# Substitutions in a minibinder against a bacterial winged helix-turn-helix regulator

The target was a bacterial winged helix-turn-helix transcriptional regulator. The surface covered by the binder comprised several helices and a short loop, with nonpolar side chains interspersed among charged ones.

Target sequence: MRSEARGERGGGGRETGEQPVDLGSFTVGFVNAITWGVRDELEPDGINSVEYAILRALQYSETTTATQLGHLLPVDQSRISRAVNTLVSRSLVRRRRLRSDRRVVTLDITDEGRELIGDLSQRVQQRYDRLLDGVSPEDIRGFLATGAKIMENHDTATGEQ

Starting binder, 92 residues: MSIEEELKEAKRFYAKFLENMKIARFLEFIAINGEDPDNEEAQDFLSFLKEKYPGMSPQEALEKYQSKVSLALSFVSYLIDKLEEYLKKKRQ

This is the structural model for those sequences.
């Protein structure tokens, strides 16, 4: 069977160089793929990923506190405070005191901030759309449901920690 | 089956993902600041950071890791948006 080029086609460790069977390497590769280049979409406007996430959160809320942002984001409160300071210094976010309780400081996105996050999110979503080429809505549903079940099983195995 | 019920399950995944990332990050922060140096999970994560981001200080590596996690959550949020669009269009 000379067409097999000495068997490399029919049996070898695949087309060589492929090692996605290692679950750890696959997981790292997957996370890298879904995050690849997103920072490059934000960099021209001088926005980092935490600042982006804050603008996204404020885009959908008229009033939010920094404490509330801490519940929405996977970053510590000191980093949120620094990101808010930067966004305020750039006039993308403003602070004001709540009318019903002036001890409470709320964060509002400005018109400039809303325009910027609109442009940034559109570019990020276009990148995501390219990653989702050939991925059906049913695939997305299955992925999300599987993830939810895995996390639920993890919680059961570890208790309430 | 209602659109709200299907989306609730997907949003539960997002919420659990976020909560687990916060818990893991807290343990990593403790290890980097030396508050519980015998914590094996924290030490394993410090070793991971050194391998992944060689030449960075632990604090710099942690902040880069947090940024990557934030972006991964943004992707999952977009998947939920796409599912919502599909379900609403399908029901019309």
């Amino acid at each position: 069977m000379r067409s097999e080029a000495r068997g490399e086609r029919g049996g070898g460790g695949r087309e060589t160089g492929e090692q996605p069977v290692d679950l750890g390497s696959f997981t790292v590769g997957f996370v890298n793929a879904i995050t690849w280049g997103v920072r490059d979409e934000l960099e021209p406007d001088g926005i980092n990923s935490v600042e982006y996430a804050i603008l996204r959160a404020l885009q959908y809320s008229e009033t939010t506190t920094a404490t509330q942002l801490g519940h929405l984001l996977p970053v510590d409160q000191s980093r949120i405070s620094r990101a808010v300071n930067t966004l305020v210094s750039r006039s993308l976010v403003r602070r004001r005191r709540l009318r019903s309780d002036r001890r409470v400081v709320t964060l509002d996105i400005t018109d400039e901030g809303r325009e910027l996050i609109g442009d940034l999110s559109q570019r990020v979503q276009q990148r995501y759309d390219r990653l989702l080429d050939g991925v059906s809505p049913e695939d997305i549903r299955g992925f999300l449901a599987t993830g939810a079940k895995i996390m639920e099983n993890h919680d059961t195995a570890t208790g309430e920690q | 089956m209602s659109i709200e019920e299907e989306l609730k399950e997907a949003k539960r995944f997002y919420a659990k993902f976020l909560e687990n990332m916060k818990i893991a990050r807290f343990l990593e922060f403790i290890a980097i600041n030396g508050e519980d140096p015998d914590n094996e999970e924290a030490q394993d994560f410090l070793s991971f950071l050194k391998e992944k981001y060689p030449g960075m200080s632990p604090q710099e590596a942690l902040e880069k890791y947090q940024s990557k996690v934030s972006l991964a959550l943004s992707f999952v949020s977009y998947l939920i948006d796409k599912l919502e669009e599909y379900l609403k269009k399908k029901r019309q």

All structures and effects described here were computed, and none rests on a binding measurement. The binder met the target through its helices 1 and 3. At each step, a script applied one or more substitutions to the running best, and they were carried forward only if the prediction improved.

## Helix 3 and the target's helices and loop

Step 1 combined p.Leu83Tyr and p.Tyr86Val near the end of helix 3. Binder Leu83 had rested against target Arg141, while binder Tyr86 had touched target Pro137 and hydrogen-bonded to Glu138. For predicted binding, the pair was strongly detrimental. The variant could not be placed reliably on the target, so no contacts were available to explain the loss.

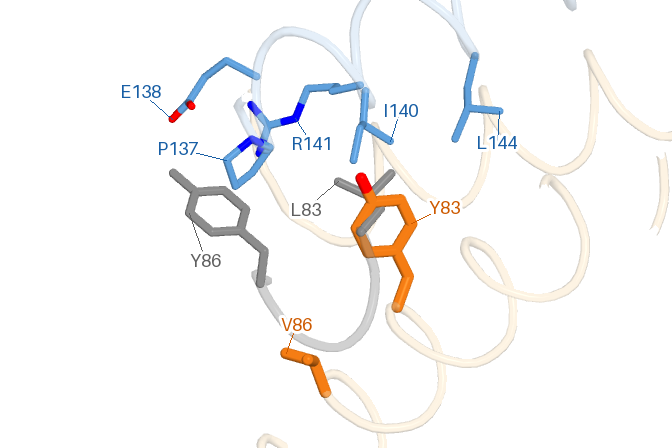
Substitutions p.Leu83Tyr and p.Tyr86Val, overlaid on the earlier pose, with old side chains gray, new ones orange and target residues, including Pro137, Glu138 and Arg141, blue. Each close-up shows one of several predicted models, with close polar atoms joined by dashes; the text counts only contacts that most of the models share.

Step 2 made p.Phe75Trp in helix 3, where the phenylalanine had lain against target Ile34 and Tyr128. The computed consequence for complex formation was a large loss. No dependable binding geometry emerged, perhaps because the larger indole did not fit this nonpolar site.

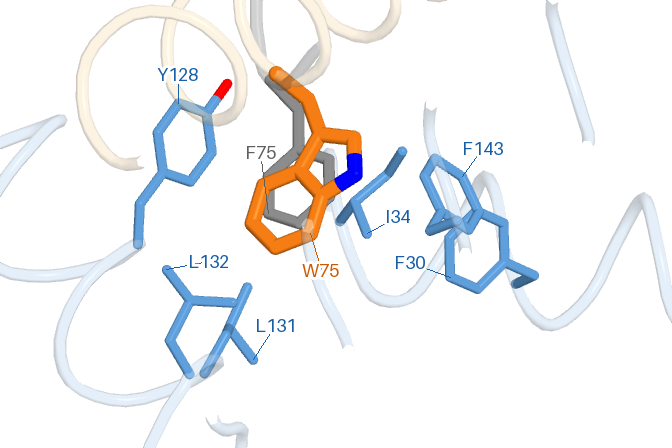
Substitution p.Phe75Trp among target Phe30, Ile34 and Tyr128.

Step 3 introduced p.Ser74Asp at the adjacent position, whose serine had hydrogen-bonded to target Tyr128. In the model, this left the binder better at binding, and the variant became the running best. The aspartate kept the hydrogen bond and added a salt bridge to target Arg56, the likely source of the gain.

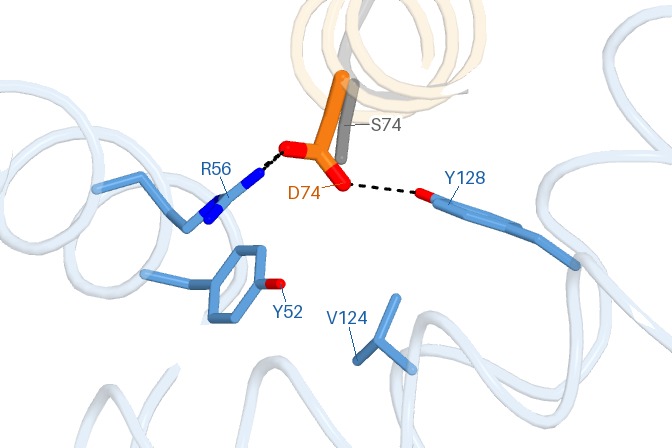
Substitution p.Ser74Asp beside target Arg56 and Tyr128.

Step 4 applied p.Leu73Gln to a helix 3 leucine that had contacted Pro74 in the target loop. As far as predicted binding went, it was highly detrimental. The glutamine hydrogen-bonded to the backbone of target Leu72, but binder Ala10 and Leu79 lost target Leu144, and binder Leu18 lost target Leu73. A polar bond apparently could not replace nonpolar packing against the proline ring.

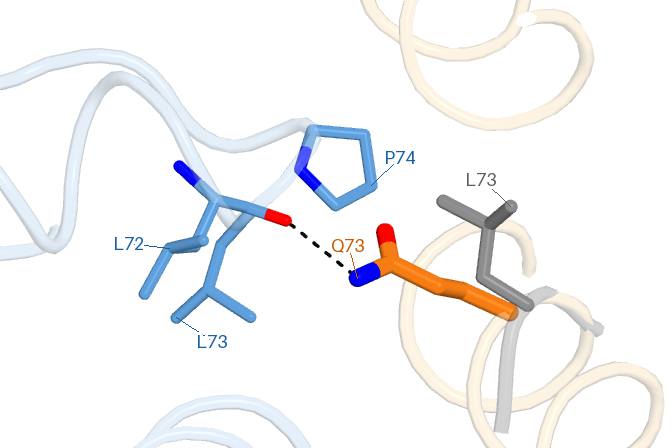
Binder substitution p.Leu73Gln facing target Leu72, Leu73 and Pro74.

Step 5 combined p.Arg25Met, p.Leu62Tyr and p.Asp74Ala. Binder Arg25, in helix 1, had lain along the target loop and hydrogen-bonded to its backbone; binder Leu62 had grazed target Asp76; and binder Asp74 had engaged target Arg56 and Tyr128. The predicted result was a large loss in complex formation. The binder's placement became uncertain. Removal of the salt bridge was a plausible cause, although this step did not isolate it.

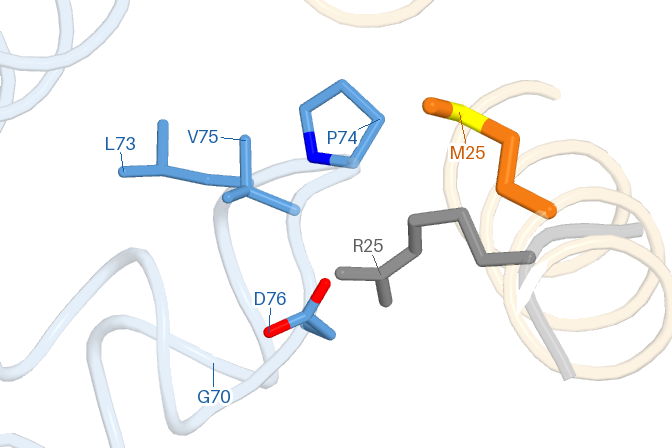
Substitution p.Arg25Met near target Pro74, Val75 and Asp76.

Step 6 made p.Lys22Phe in helix 1, where the lysine had touched target His71 and hydrogen-bonded to its backbone. The modelled binder appeared far worse at binding. The phenylalanine found no stable partner, and binder Leu18, Arg25 and Leu79 also lost contacts. The lysine probably helped tether the loop through a bond that a phenyl ring cannot donate.

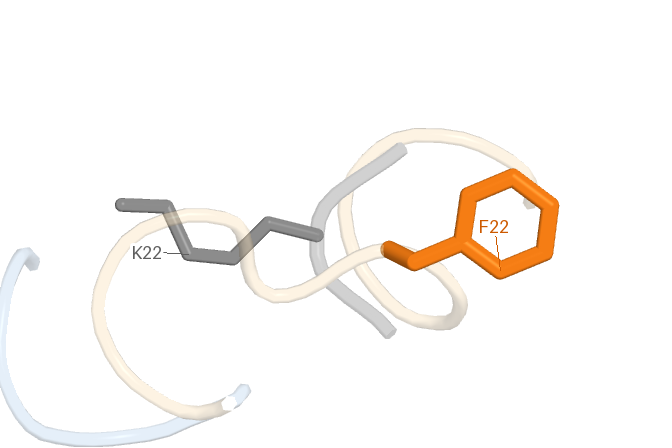
Substitution p.Lys22Phe, with the old binder overlaid on the new pose and no target residue near enough to draw.

Step 7 introduced p.Leu79Tyr in helix 3, where the leucine had sat among target Leu132, Ile140, Phe143 and Leu144. For computed binding, it was severely detrimental. No reliable complex was obtained; this hydrophobic pocket presumably suited neither the added bulk nor the hydroxyl.

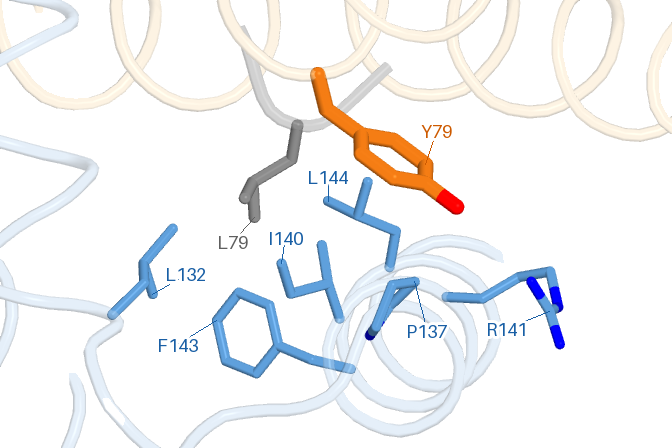
Substitution p.Leu79Tyr among target Leu132, Ile140, Phe143 and Leu144.

## Helix 1 and the adjoining face of helix 3

Step 8 paired p.Lys16Leu in helix 1 with p.Ser70Val in helix 3. The lysine had touched target Met151 and formed a salt bridge with Asp155; the serine had only brushed target Ala53, Pro74 and Val75. The predicted consequence was a gain in complex formation, and both joined p.Ser74Asp in the running best. The leucine now met target Ala148, and the valine met target Ser49 and Pro74. Elsewhere, binder Arg12 gained a salt bridge to target Glu152, while binder Glu6 lost its bridge to target Arg141. Better nonpolar packing may have helped, but neither substitution was tested alone.

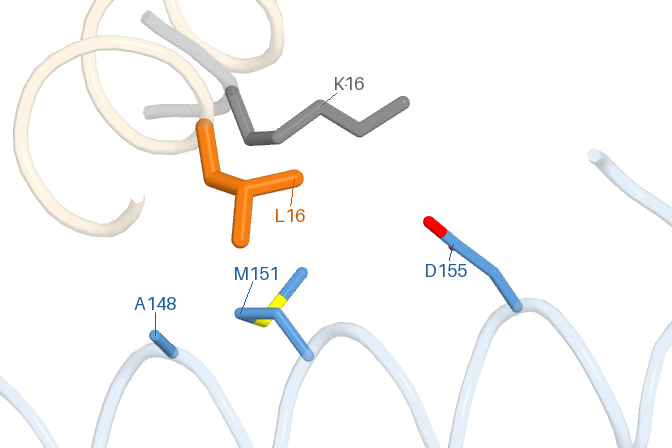
Substitution p.Lys16Leu beside target Ala148, Met151 and Asp155.

Step 9 made p.Arg25Ile. The arginine had hydrogen-bonded to the backbone of target Gly70 and Val75 and lain across Pro74, Val75 and Asp76. In the model, binding was left about the same. Of these contacts, the isoleucine retained only target Pro74, suggesting that the arginine's hydrogen bonds contributed little net benefit.

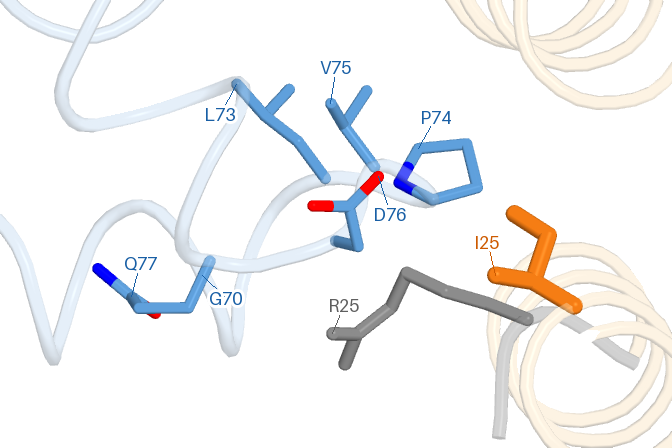
Substitution p.Arg25Ile near target Gly70, Pro74 and Val75.

Step 10 combined p.Glu9Arg, p.Val69Ala and p.Ala72Ile. The helix 1 glutamate had touched target Ala145; in helix 3, the valine had touched target Pro74 and the alanine had scarcely reached target Ile34 and Thr35. For predicted binding, the set was roughly neutral. The arginine added target Ala148 but approached the like-charged Lys149, the new alanine kept target Pro74, and the isoleucine met target Val31, Ile34 and Thr35. Added packing and repulsion may have offset each other.

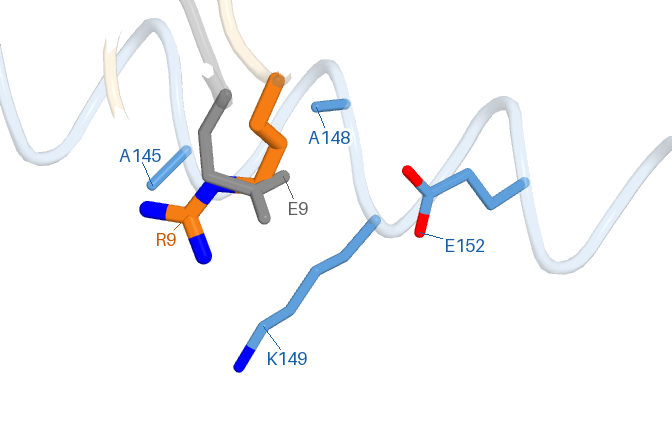
Substitution p.Glu9Arg beside target Ala145, Ala148 and Lys149.

Step 11 joined p.Arg25Ile, at the loop-binding arginine, to p.Ser67Asp, at a helix 3 serine that had hydrogen-bonded to target Arg79. Together they made little difference to computed complex formation. The isoleucine touched target Asp76, while the aspartate contacted target Ser49 and formed a salt bridge with Arg79. The new charge pair may only have repaid the cost of shedding water.

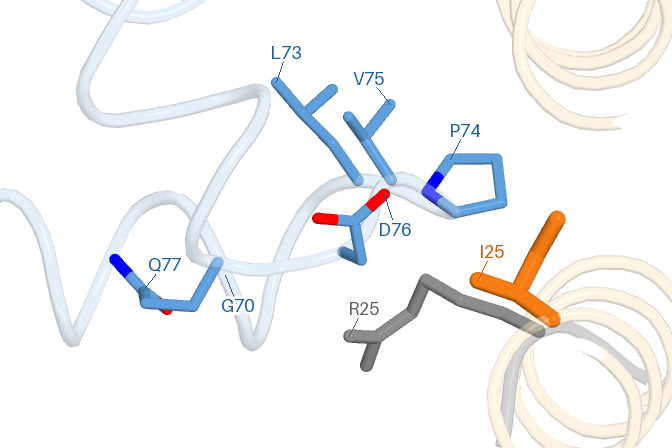
Substitution p.Arg25Ile alongside target Pro74, Val75 and Asp76.

## The middle and ends of helix 3

Step 12 combined p.Glu63Arg, p.Leu71Tyr and p.Ile80Val. The glutamate had contacted target Arg79 and formed a salt bridge with Arg82, the leucine had nestled against target Thr35, Val38 and Ser49, and the isoleucine had grazed target Leu144. The modelled binder was left far worse at binding. The tyrosine additionally reached target Arg39 and Leu42, and the valine touched target Leu144, but the salt bridge was gone and the new arginine lay near target Arg79. Charge repulsion was a likely cause, though crowding by the tyrosine could not be excluded.

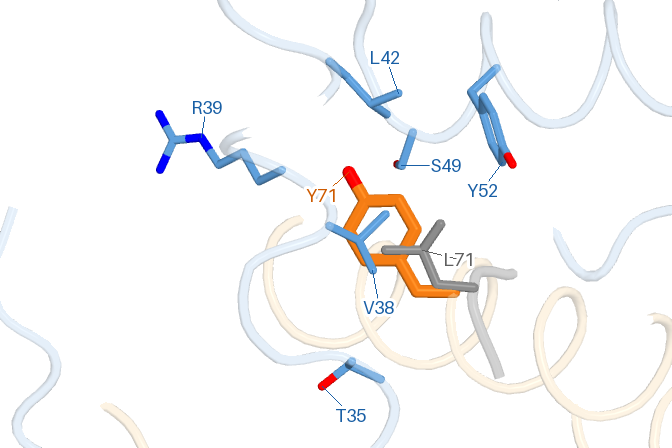
Substitution p.Leu71Tyr among target Thr35, Val38, Arg39 and Leu42.

Step 13 made p.Tyr86Val alone, where the tyrosine had rested on target Pro137. For predicted binding, it was detrimental. The valine still reached the proline but probably covered it less well than an aromatic ring. The larger loss in step 1 hinted that p.Leu83Tyr had also done harm, albeit in a different background.

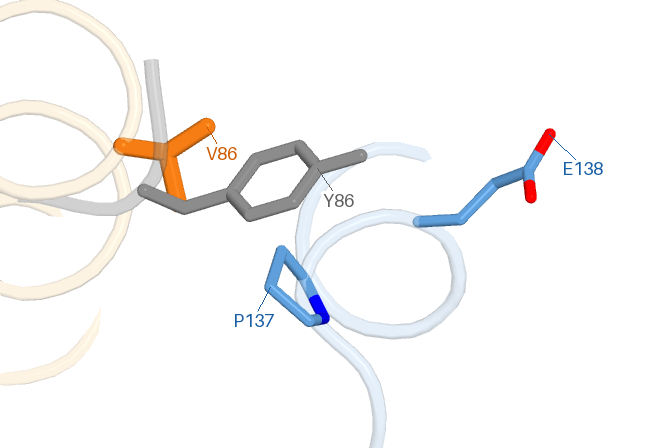
Substitution p.Tyr86Val beside target Pro137 and Glu138.

## The target loop and the Arg56 site

Step 14 applied p.Arg25Gln to the arginine bonded to the backbone of target Gly70 and Val75. The computed effect on complex formation was negligible. The glutamine lay against target Pro74 and Val75 and hydrogen-bonded to the backbone of Val75 and Asp76, again suggesting that a positive charge was dispensable here.

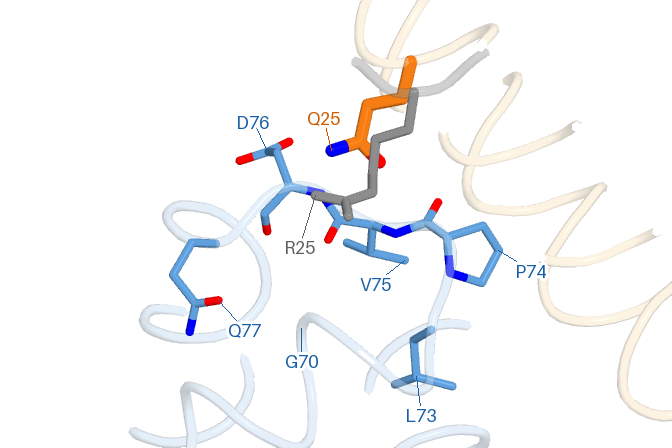
Substitution p.Arg25Gln near target Pro74, Val75 and Asp76.

Step 15 combined p.Arg25Val, p.Val70Ser and p.Tyr86Glu. On the target, the old residues had contacted the loop, Ser49 with Pro74, and Pro137, respectively. In the model, the binder became worse at binding. The new valine still lay along the loop and the glutamate on target Pro137, but the serine made only glancing contact. Given the tolerance of binder position 25, weaker packing at positions 70 or 86 was the likelier cause.

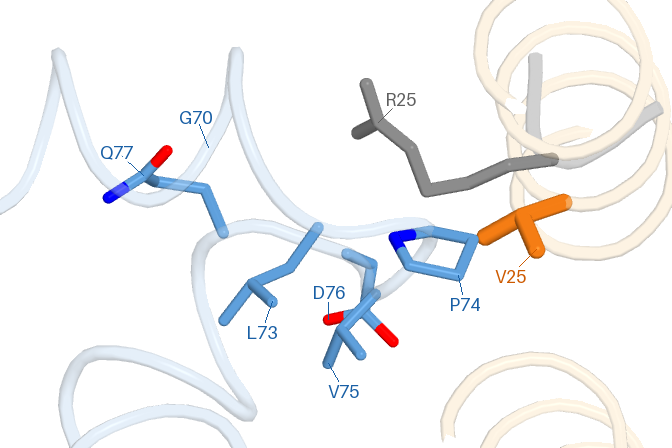
Substitution p.Arg25Val facing target Pro74, Val75 and Asp76.

Step 16 combined p.Glu9Tyr, p.Ala10Leu and p.Asp74Trp. The glutamate had touched target Ala145, the alanine target Leu144, and the aspartate target Arg56 and Tyr128. For predicted binding, the set was strongly detrimental. The binder shifted, giving up loop contacts made by its Leu18 and Lys22. The tyrosine hardly reached the target, the leucine kept target Leu144, and the tryptophan lay against target Tyr52, Arg56 and Tyr128 without a salt bridge. Lost charge and added bulk could each have contributed.

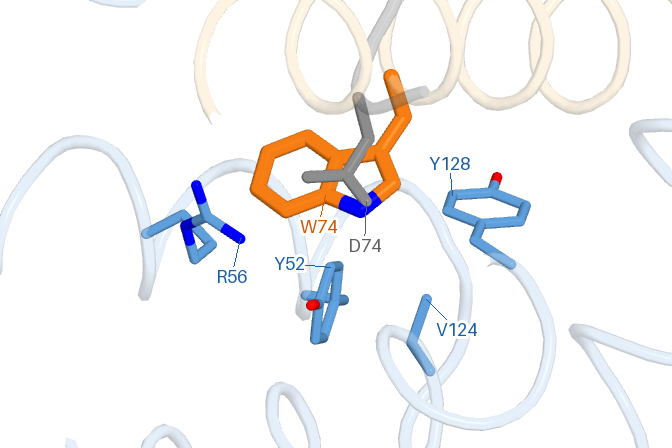
Substitution p.Asp74Trp among target Tyr52, Arg56 and Tyr128.

Step 17 made p.Asp74Ser, restoring the starting residue where the aspartate had engaged target Arg56 and Tyr128. The predicted consequence for complex formation was a large loss. The serine kept the hydrogen bond to target Tyr128 but neither the packing against it nor the salt bridge. Together with step 3, this pointed to the carboxylate as the important feature.

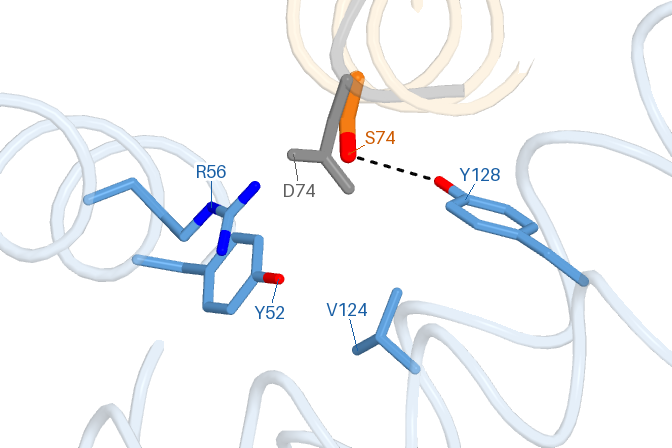
Substitution p.Asp74Ser beside target Arg56 and Tyr128.

Step 18 combined p.Arg25Ile, p.Lys68Glu and p.Val69Ala. The arginine had bonded to the loop backbone, the helix 3 lysine had hydrogen-bonded to target Asn32, and the valine had touched target Pro74. In the model, the variant was better at binding and became the running best. The isoleucine and alanine both contacted target Pro74, the glutamate only skimmed target Val31 and Thr35, and binder Phe13 and Leu16 gained target Met151. These contacts did not explain the gain, since the Met151 packing had also appeared in neutral steps. Only p.Lys68Glu had not featured in a neutral variant, but it was never tested alone.

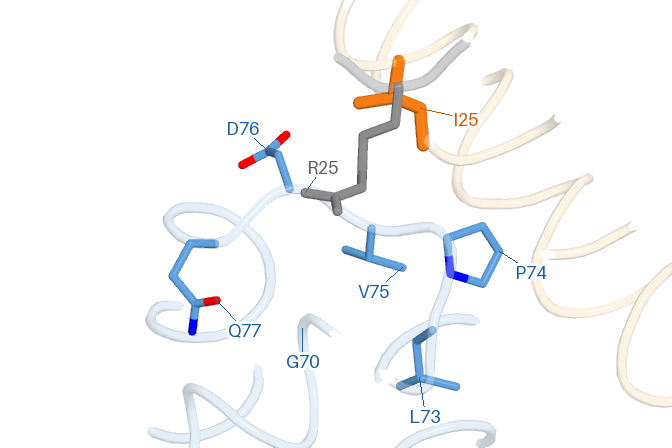
Substitution p.Arg25Ile next to target Leu73, Pro74 and Val75.

## The interface as a whole

The step 18 variant was the best overall, with far better predicted binding than the start. It carried p.Lys16Leu, p.Arg25Ile, p.Lys68Glu, p.Val69Ala, p.Ser70Val and p.Ser74Asp.

Final sequence: MSIEEELKEAKRFYALFLENMKIAIFLEFIAINGEDPDNEEAQDFLSFLKEKYPGMSPQEALEKYQSEAVLALDFVSYLIDKLEEYLKKKRQ

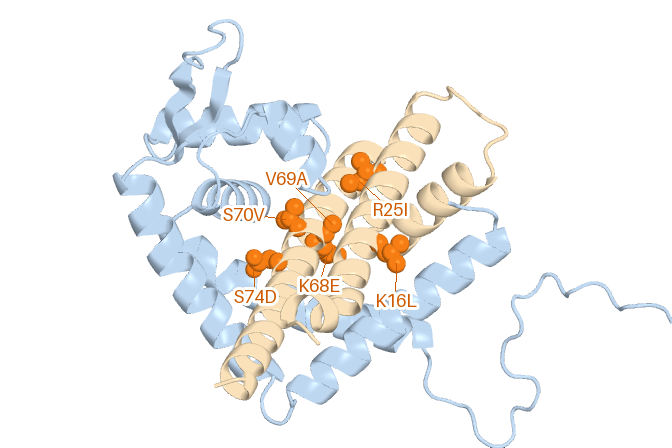
The final complex, with the target pale blue, the binder pale orange and side chains that differ from the start as orange spheres.

The predictions most clearly favored aspartate at binder position 74, paired with target Arg56. Around it they favored closely fitting nonpolar side chains: binder Leu73 on target Pro74, binder Phe75 against target Ile34 and Tyr128, and binder Leu79 in the hydrophobic pocket. They also preferred binder Lys22 at the loop backbone and binder Tyr86 over target Pro137. Support for binder Leu16, Glu63, Glu68, Val70, Leu71 and Leu83 came only from combined substitutions, while position 25 accepted arginine, isoleucine or glutamine.

In the binder, the predictions disfavored removing the charge at position 74, enlarging positions 75 or 79, and placing glutamine at 73, phenylalanine at 22 or valine at 86. Less certainly, they disfavored a positive charge facing target Arg79 and Arg82.